Researcher: A tyrosine flanked by charged and hydrophobic side chains marks this site on the target, a Glomeraceae acyl-CoA-binding protein.

The target sequence: MTDINRSAEFDAAAKEFEEVVKNHNPSDEDKLEGYALFKQGSFGDNTKPEPGFFARTDKAKWNAYNTKKGITPEDAQKQYVDFVAKMKEKYGS

The starting nanobody: QLQLVESGGGLVQAGGSMRLSCAASRNVYLDTMGWHRQAPGKQRELVAKIFLSVADYADSVKGRFTISRDNTKNTVYLQMNSLKVEDTAVYYCAAEPYFDGPDYWGQGTQVTVSS

The two are predicted to dock like this:
Amino acid sequence: MTDINRSAEFDAAAKEFEEVVKNHNPSDEDKLEGYALFKQGSFGDNTKPEPGFFARTDKAKWNAYNTKKGITPEDAQKQYVDFVAKMKEKYGS
Amino acid sequence: QLQLVESGGGLVQAGGSMRLSCAASRNVYLDTMGWHRQAPGKQRELVAKIFLSVADYADSVKGRFTISRDNTKNTVYLQMNSLKVEDTAVYYCAAEPYFDGPDYWGQGTQVTVSS
Repeated sequence: MTDINRSAEFDAAAKEFEEVVKNHNPSDEDKLEGYALFKQGSFGDNTKPEPGFFARTDKAKWNAYNTKKGITPEDAQKQYVDFVAKMKEKYGS
Repeated sequence: QLQLVESGGGLVQAGGSMRLSCAASRNVYLDTMGWHRQAPGKQRELVAKIFLSVADYADSVKGRFTISRDNTKNTVYLQMNSLKVEDTAVYYCAAEPYFDGPDYWGQGTQVTVSS
């Protein structure tokens, strides 16, 4: 098993996004986008099987994560940093 | 670090209602929050969980129980209506972190439904 290297900028962005959520409560769409990029940057491609129809919360997470498949962890981390910067502008810091 | 503290349990008559609360030590709106229960001699089972605006329920409680949250109070609720004796259990609040980390569990609150 190979650990994916996380950049300091990526880890800082995660903390910043937590503050954005705390202070502004972004839309569910924005929260899901953040979730997807964070998972891709942290773990790479989603390898979990698609959840069953009645597992709606797991399905929502799986669907979001799966949209980032094929993006390298390094690129996803960069996209996450950019995403968080956009969230800070959209909602205010 | 996340601490979860359940409250609101107790004795209730069958057919009655009760609301459980789970106070979190930080904002949990990004996390997947859930309620589980364990009756004597049984395995712990998922009752309900919520992620963002989406919720799931065990078949045994659909239509009777509602999970909700108040992000201004960092609190998750389980509204239990039409309670049955078989709902008697210790109820645990659980969190699956949005960011990396282990699942977190509360200490549990007893719900006893009398006939």

Modeller: That is target Tyr35, numbering each chain sequentially rather than by antibody convention. Every structure and binding outcome here is computed, not measured.

Researcher: Binder Tyr29 in CDR1 and Gly101 in CDR3 make no lasting contact. What's the binding outcome of Tyr29Gln with Gly101Arg?

Modeller: A predicted improvement, so this candidate becomes the parent sequence, the base for further substitutions. Gln29 hydrogen-bonds to target Lys31 and the Val21 backbone, while Arg101 forms a salt bridge with target Glu18. Either could explain the gain.

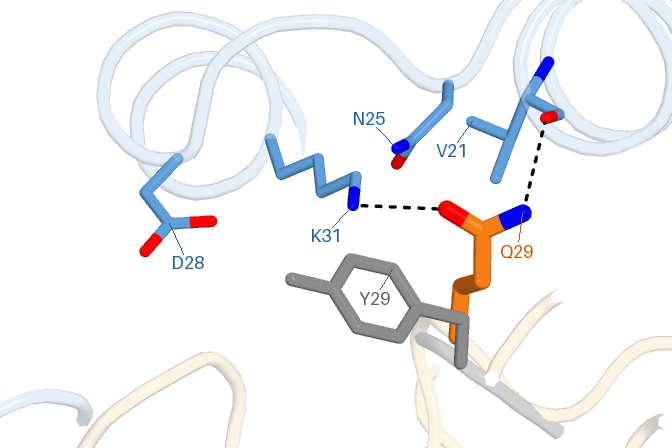
Tyr29Gln, with the old side chain gray, the new one orange, and target Val21, Asn25 and Lys31 blue. The close-ups each come from a single predicted structure, whose polar contacts are dashed; the discussion ignores those that don't recur across predictions.

Researcher: Binder Phe51 touches target Leu32, Thr57 and Lys61; Phe99 touches target Ala14, Glu18 and Phe38. Would Phe51Trp with Phe99Tyr tighten or loosen the grip?

Modeller: Neither, the prediction suggests, so the parent sequence stays. Trp51 additionally reaches target Tyr35 and Ala60, and Tyr99 bonds to the Ala14 backbone, but losses elsewhere may offset this.

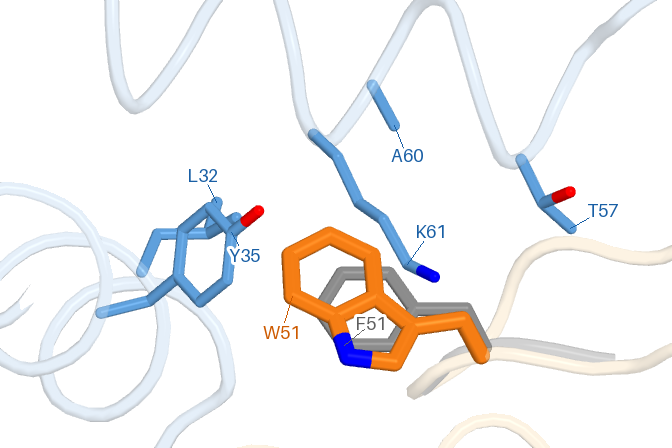
Phe51Trp among target Leu32, Tyr35, Thr57, Ala60 and Lys61.

Researcher: Binder Val54 rests against target Arg56 and Thr57; Asp100 pairs with target Arg6 and touches Phe43. What is the expected effect of Val54Ile with Asp100Ser?

Modeller: Essentially none is expected, and neither is kept. Ile54 retains both neighbours. Ser100 loses the salt bridge, which appears dispensable.

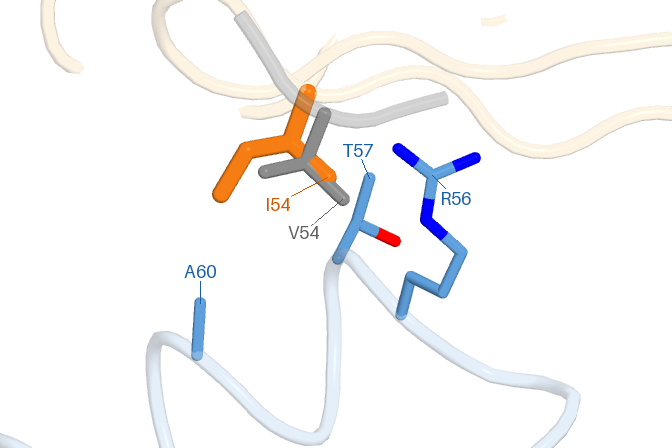
Val54Ile beside target Arg56, Thr57 and Ala60.

Researcher: Binder Tyr98 lies against target Tyr35 and hydrogen-bonds to the nearby backbone. What comes of Tyr98Ser with Val54Asp?

Modeller: A reduction in predicted binding. Asp54 keeps valine's contacts, but Ser98 only grazes the target, and binder Phe99 leaves target Ala14 and Glu18. Removing the ring may unsettle CDR3.

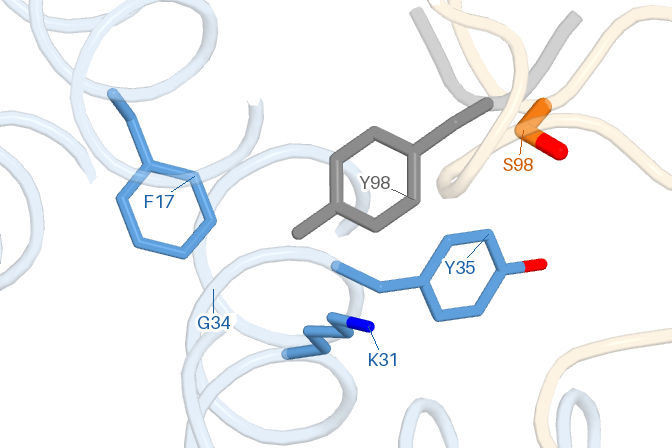
Tyr98Ser near target Lys31, Gly34 and Tyr35.

Researcher: Binder Asp56 hydrogen-bonds to target Thr57 and the backbone of Arg56 and Thr57. Would Asp56Ser with Phe51Val tighten or loosen the grip?

Modeller: Loosen it greatly, as modelled. Ser56 loses those bonds, and Val51 no longer reaches target Leu32. Either shortened side chain could undermine CDR2.

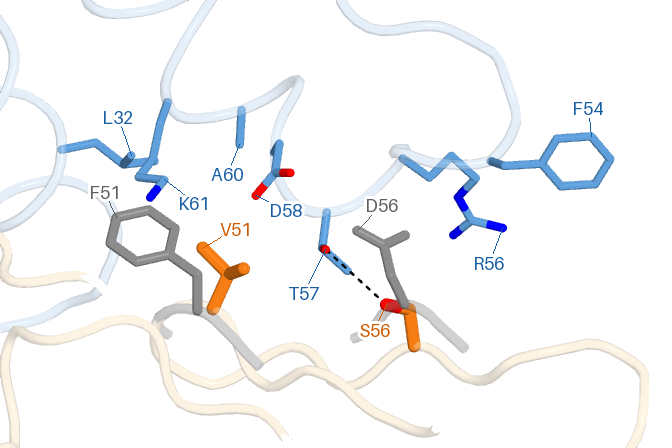
Asp56Ser and Phe51Val with target Leu32, Arg56, Thr57 and Lys61.

Researcher: Binder Ala55 bonds through its backbone to target Arg56; Glu96 pairs with target Lys61. Briefly, what should Ala55Asn with Glu96Gln do?

Modeller: Binding is expected to stay level, and the parent sequence stands. The backbone bond persists, and Gln96 hydrogen-bonds to Lys61, perhaps compensating for the lost salt bridge.

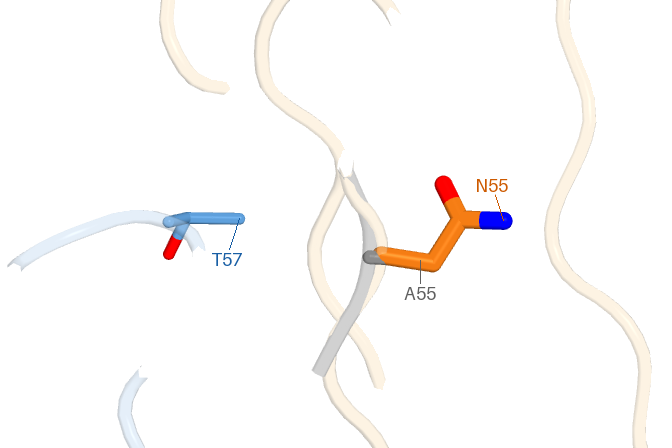
Ala55Asn beside target Thr57.

Researcher: Binder Asn27 touches target Lys22. What's the outcome of Asn27Glu with Asp100Phe, which replaces target Arg6's partner?

Modeller: No meaningful predicted shift, so neither carries forward. Glu27 adds target Val21, and Phe100 lies against target Arg6, Phe38, Ser42 and Phe43, possibly trading charge pairing for packing.

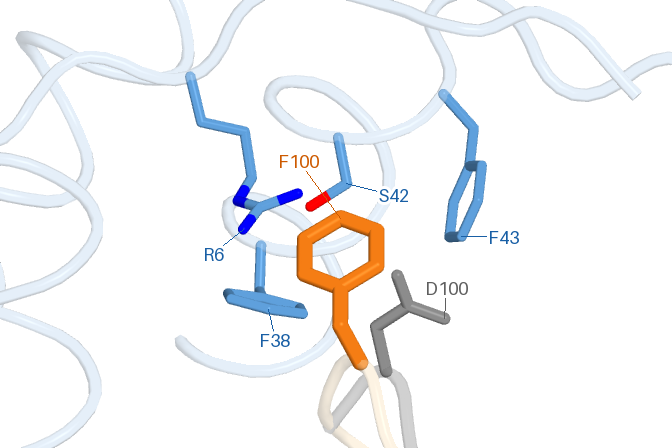
Asp100Phe among target Arg6, Phe38, Ser42 and Phe43.

Researcher: Binder Thr32 hydrogen-bonds to target Lys61. Would Thr32Trp with Asn27Gln strengthen or weaken the hold?

Modeller: Weaken it sharply, by prediction, although Trp32 bonds to target Thr57 and Asp58, and Gln27 to the target's Glu18 backbone. The Lys61 bond and some contacts elsewhere disappear, so tryptophan's bulk may disturb the fit.

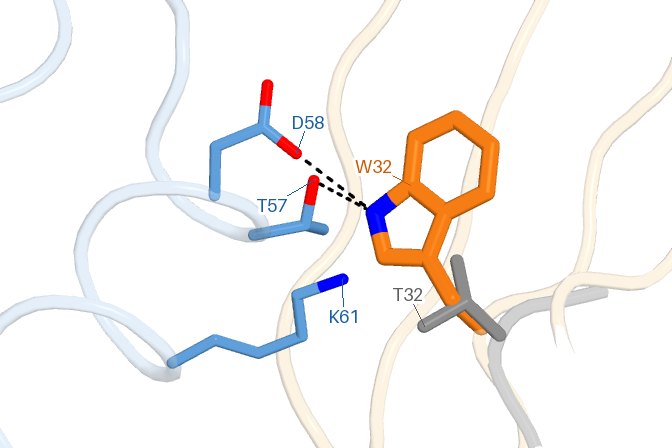
Thr32Trp beside target Thr57, Asp58 and Lys61.

Researcher: Binder Arg101 pairs with target Glu18, and Phe51 reaches target Leu32. What is the expected effect of Arg101Trp with Phe51Val?

Modeller: Expected to diminish binding greatly. Both contacts vanish, and Trp101 meets target Phe43 instead. Val51 now appears in two steep declines, which implicates it without isolating it.

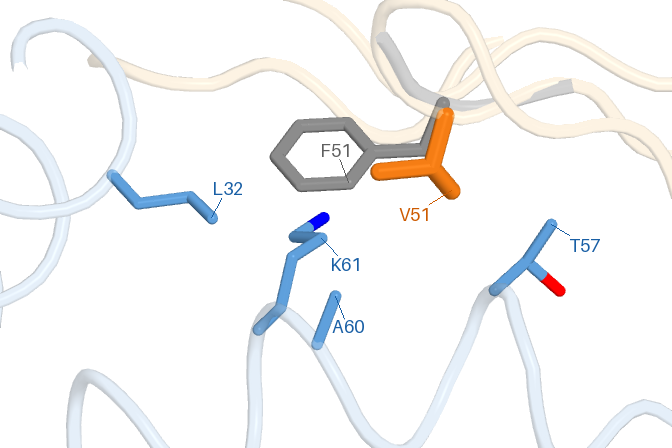
Phe51Val among target Leu32, Thr57, Ala60 and Lys61.

Researcher: Binder Leu52 nestles against target Asp28, Lys31 and Leu32. What's the outcome of Leu52Gly with Asp56Ala?

Modeller: A large predicted reduction. Gly52 hardly reaches the target, and Ala56 touches target Arg56 without aspartate's hydrogen bonds. Lost packing and lost bonding may both contribute.

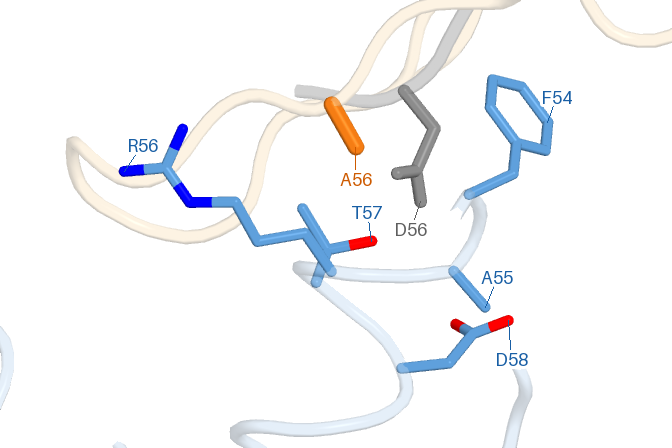
Asp56Ala near target Ala55, Arg56 and Thr57.

Researcher: Binder Gln29 bonds to target Val21 and Lys31, and Arg101 to target Glu18. Would Gln29Asp with Arg101Pro tighten or loosen the grip?

Modeller: Neither, as computed, and the parent sequence remains. Asp29 merely touches Val21, and Pro101 loses the salt bridge. The contacts don't explain this tolerance, which casts doubt on those bonds causing the earlier gain.

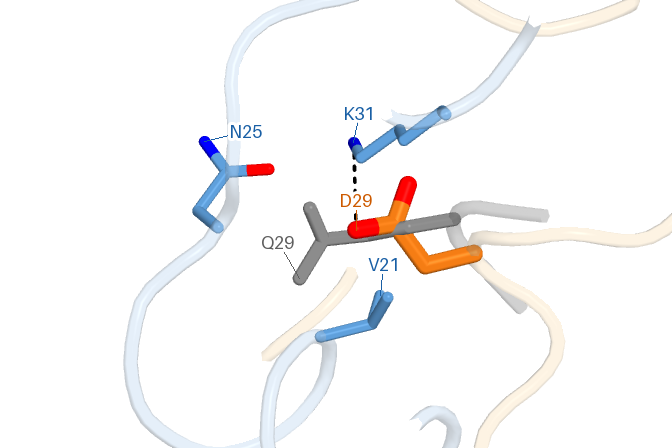
Gln29Asp beside target Val21, Asn25 and Lys31.

Researcher: Binder Thr32 and Leu52 still meet target Lys61 and Leu32, respectively. In short, what should Thr32Tyr with Leu52Val do?

Modeller: Binding is expected to fall steeply. No reliable bound arrangement emerges, so there are no contacts to interpret, though this is another large ring at position 32.

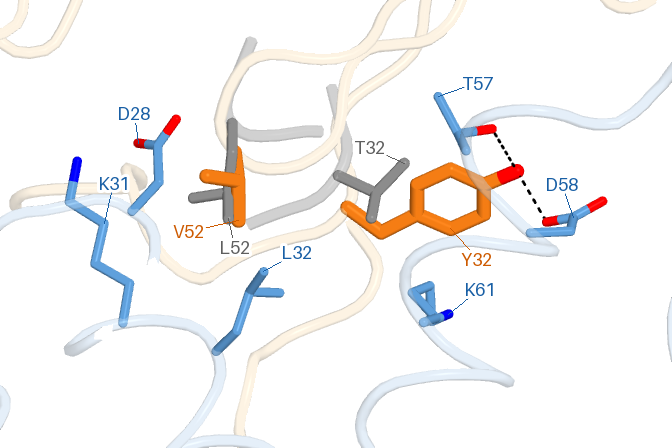
Leu52Val and Thr32Tyr with target Asp28, Leu32, Asp58 and Lys61.

Researcher: Binder Ala55 bonds to target Arg56, and Tyr98 to the backbone of target Lys31, Gly34 and Tyr35. What's the outcome of Ala55Ile with Tyr98Phe?

Modeller: A predicted improvement, and both enter the parent sequence. Ile55 only brushes the target, while Phe98 sits against Gly34 and Tyr35 without those hydrogen bonds. Burying a hydroxyl may cost more than its bonds repay, though neither substitution is isolated.

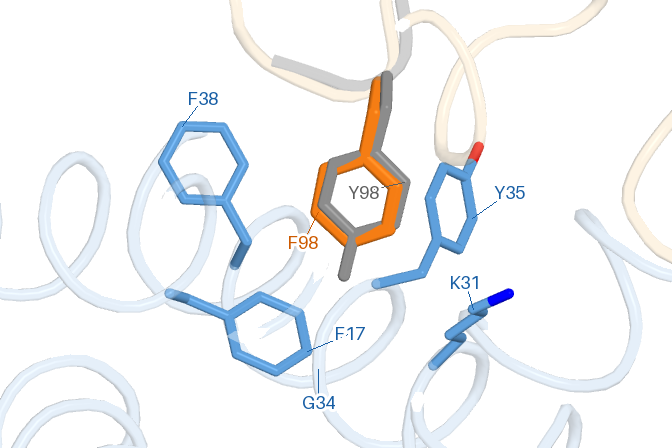
Tyr98Phe among target Phe17, Lys31, Gly34, Tyr35 and Phe38.

Researcher: Binder Phe51 touches target Leu32, and Phe98 target Gly34 and Tyr35. Would Phe51Glu with Phe98Trp tighten or loosen the grip?

Modeller: Loosen it severely, in the prediction. Glu51 pairs with target Lys61 but leaves Leu32 and approaches the like-charged Asp58. Trp98 spreads onto target Lys31, Leu32 and Lys61, while binder Phe99 loses contacts. Repulsion and crowding are both plausible.

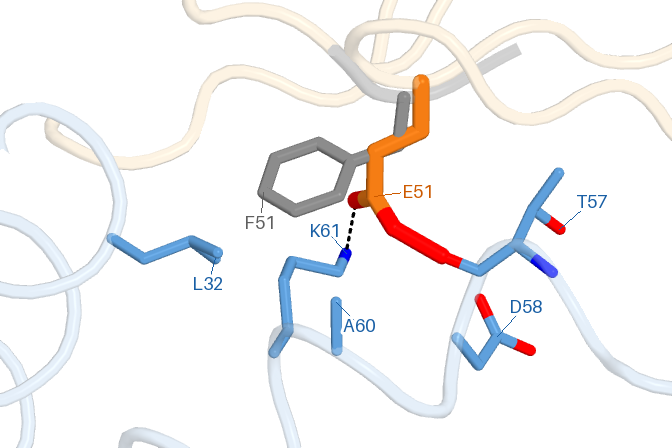
Phe51Glu near target Leu32, Asp58 and Lys61.

Researcher: Binder Asp103 has no stable partner, and Val54 touches target Arg56 and Thr57. What is the expected effect of Asp103Glu with Val54Ile?

Modeller: No real change is expected, so neither stays. Glu103 remains unengaged and Ile54 keeps the same neighbours, which probably explains it.

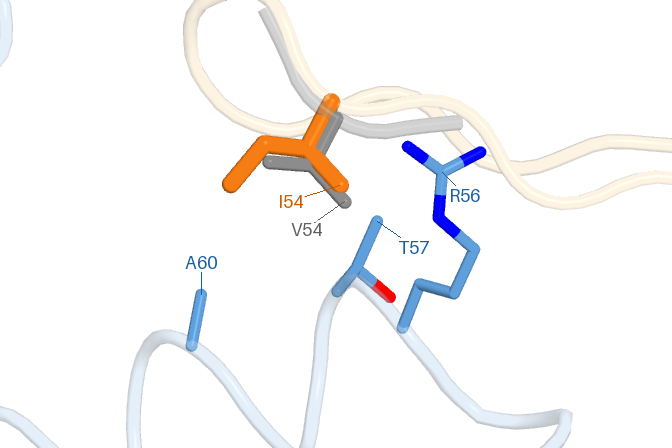
Val54Ile with target Arg56, Thr57 and Ala60.

Researcher: Binder Leu52 reaches target Leu32, and Phe99 target Ala14. What's the outcome of Leu52Val with Phe99Tyr?

Modeller: A predicted reduction. Tyr99 adds a bond to the Ala14 backbone, but Val52 loses Leu32. Since Tyr99 also appears in a neutral candidate, the shorter valine is the likelier cause.

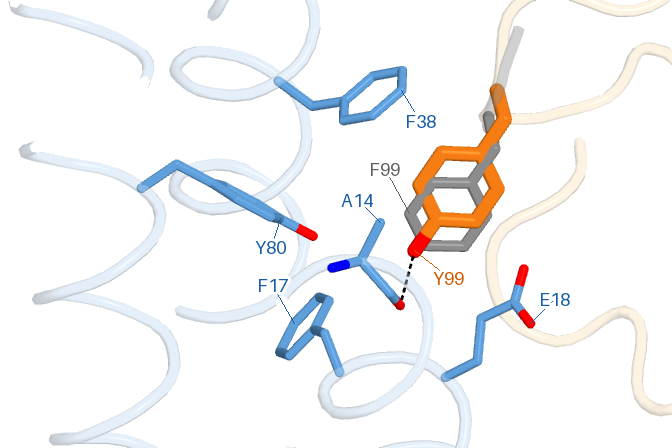
Phe99Tyr among target Ala14, Glu18 and Phe38.

Researcher: Binder Val54 contacts target Arg56 and Thr57, which Ile55 only skims. Would Val54Ile with Ile55Phe tighten or loosen the grip?

Modeller: Neither, as modelled. Ile54 keeps those contacts, and Phe55 remains peripheral, so its ring apparently adds little.

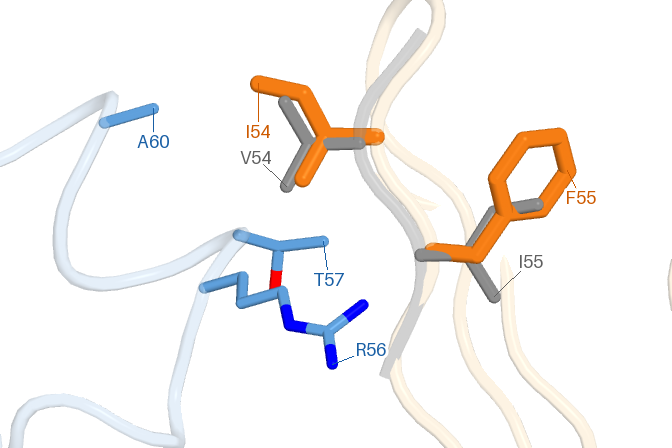
Val54Ile and Ile55Phe beside target Arg56, Thr57 and Ala60.

Researcher: Which candidate is best overall?

Modeller: The one carrying Tyr29Gln, Ala55Ile, Tyr98Phe and Gly101Arg. It is predicted to bind far better than the starting nanobody, with a confidently modelled interface.

Its sequence: QLQLVESGGGLVQAGGSMRLSCAASRNVQLDTMGWHRQAPGKQRELVAKIFLSVIDYADSVKGRFTISRDNTKNTVYLQMNSLKVEDTAVYYCAAEPFFDRPDYWGQGTQVTVSS

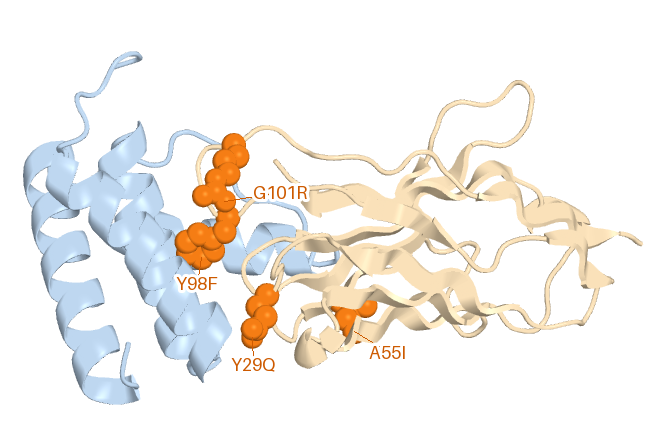
The final complex, target pale blue and binder pale orange, with side chains changed from the start as orange spheres.

Researcher: What does this target want from a binder?

Modeller: Substitutions come in pairs here, so individual roles are inferred. In CDR2, the predictions favor an aromatic ring at 51 and leucine at 52, both reaching target Leu32, plus aspartate at 56 to hydrogen-bond with target Arg56 and Thr57. In CDR3, they favor phenylalanine at 98 against target Gly34 and Tyr35, and an aromatic at 99 beside target Phe38. In CDR1, they favor small, polar threonine at 32.

Binder positions 54, 55, 96 and 100 look more forgiving, and Gln29 and Arg101 suit the site without seeming essential. The predictions argue against large rings at 32, a small or acidic residue at 51, and shortening 52, 56 or 98.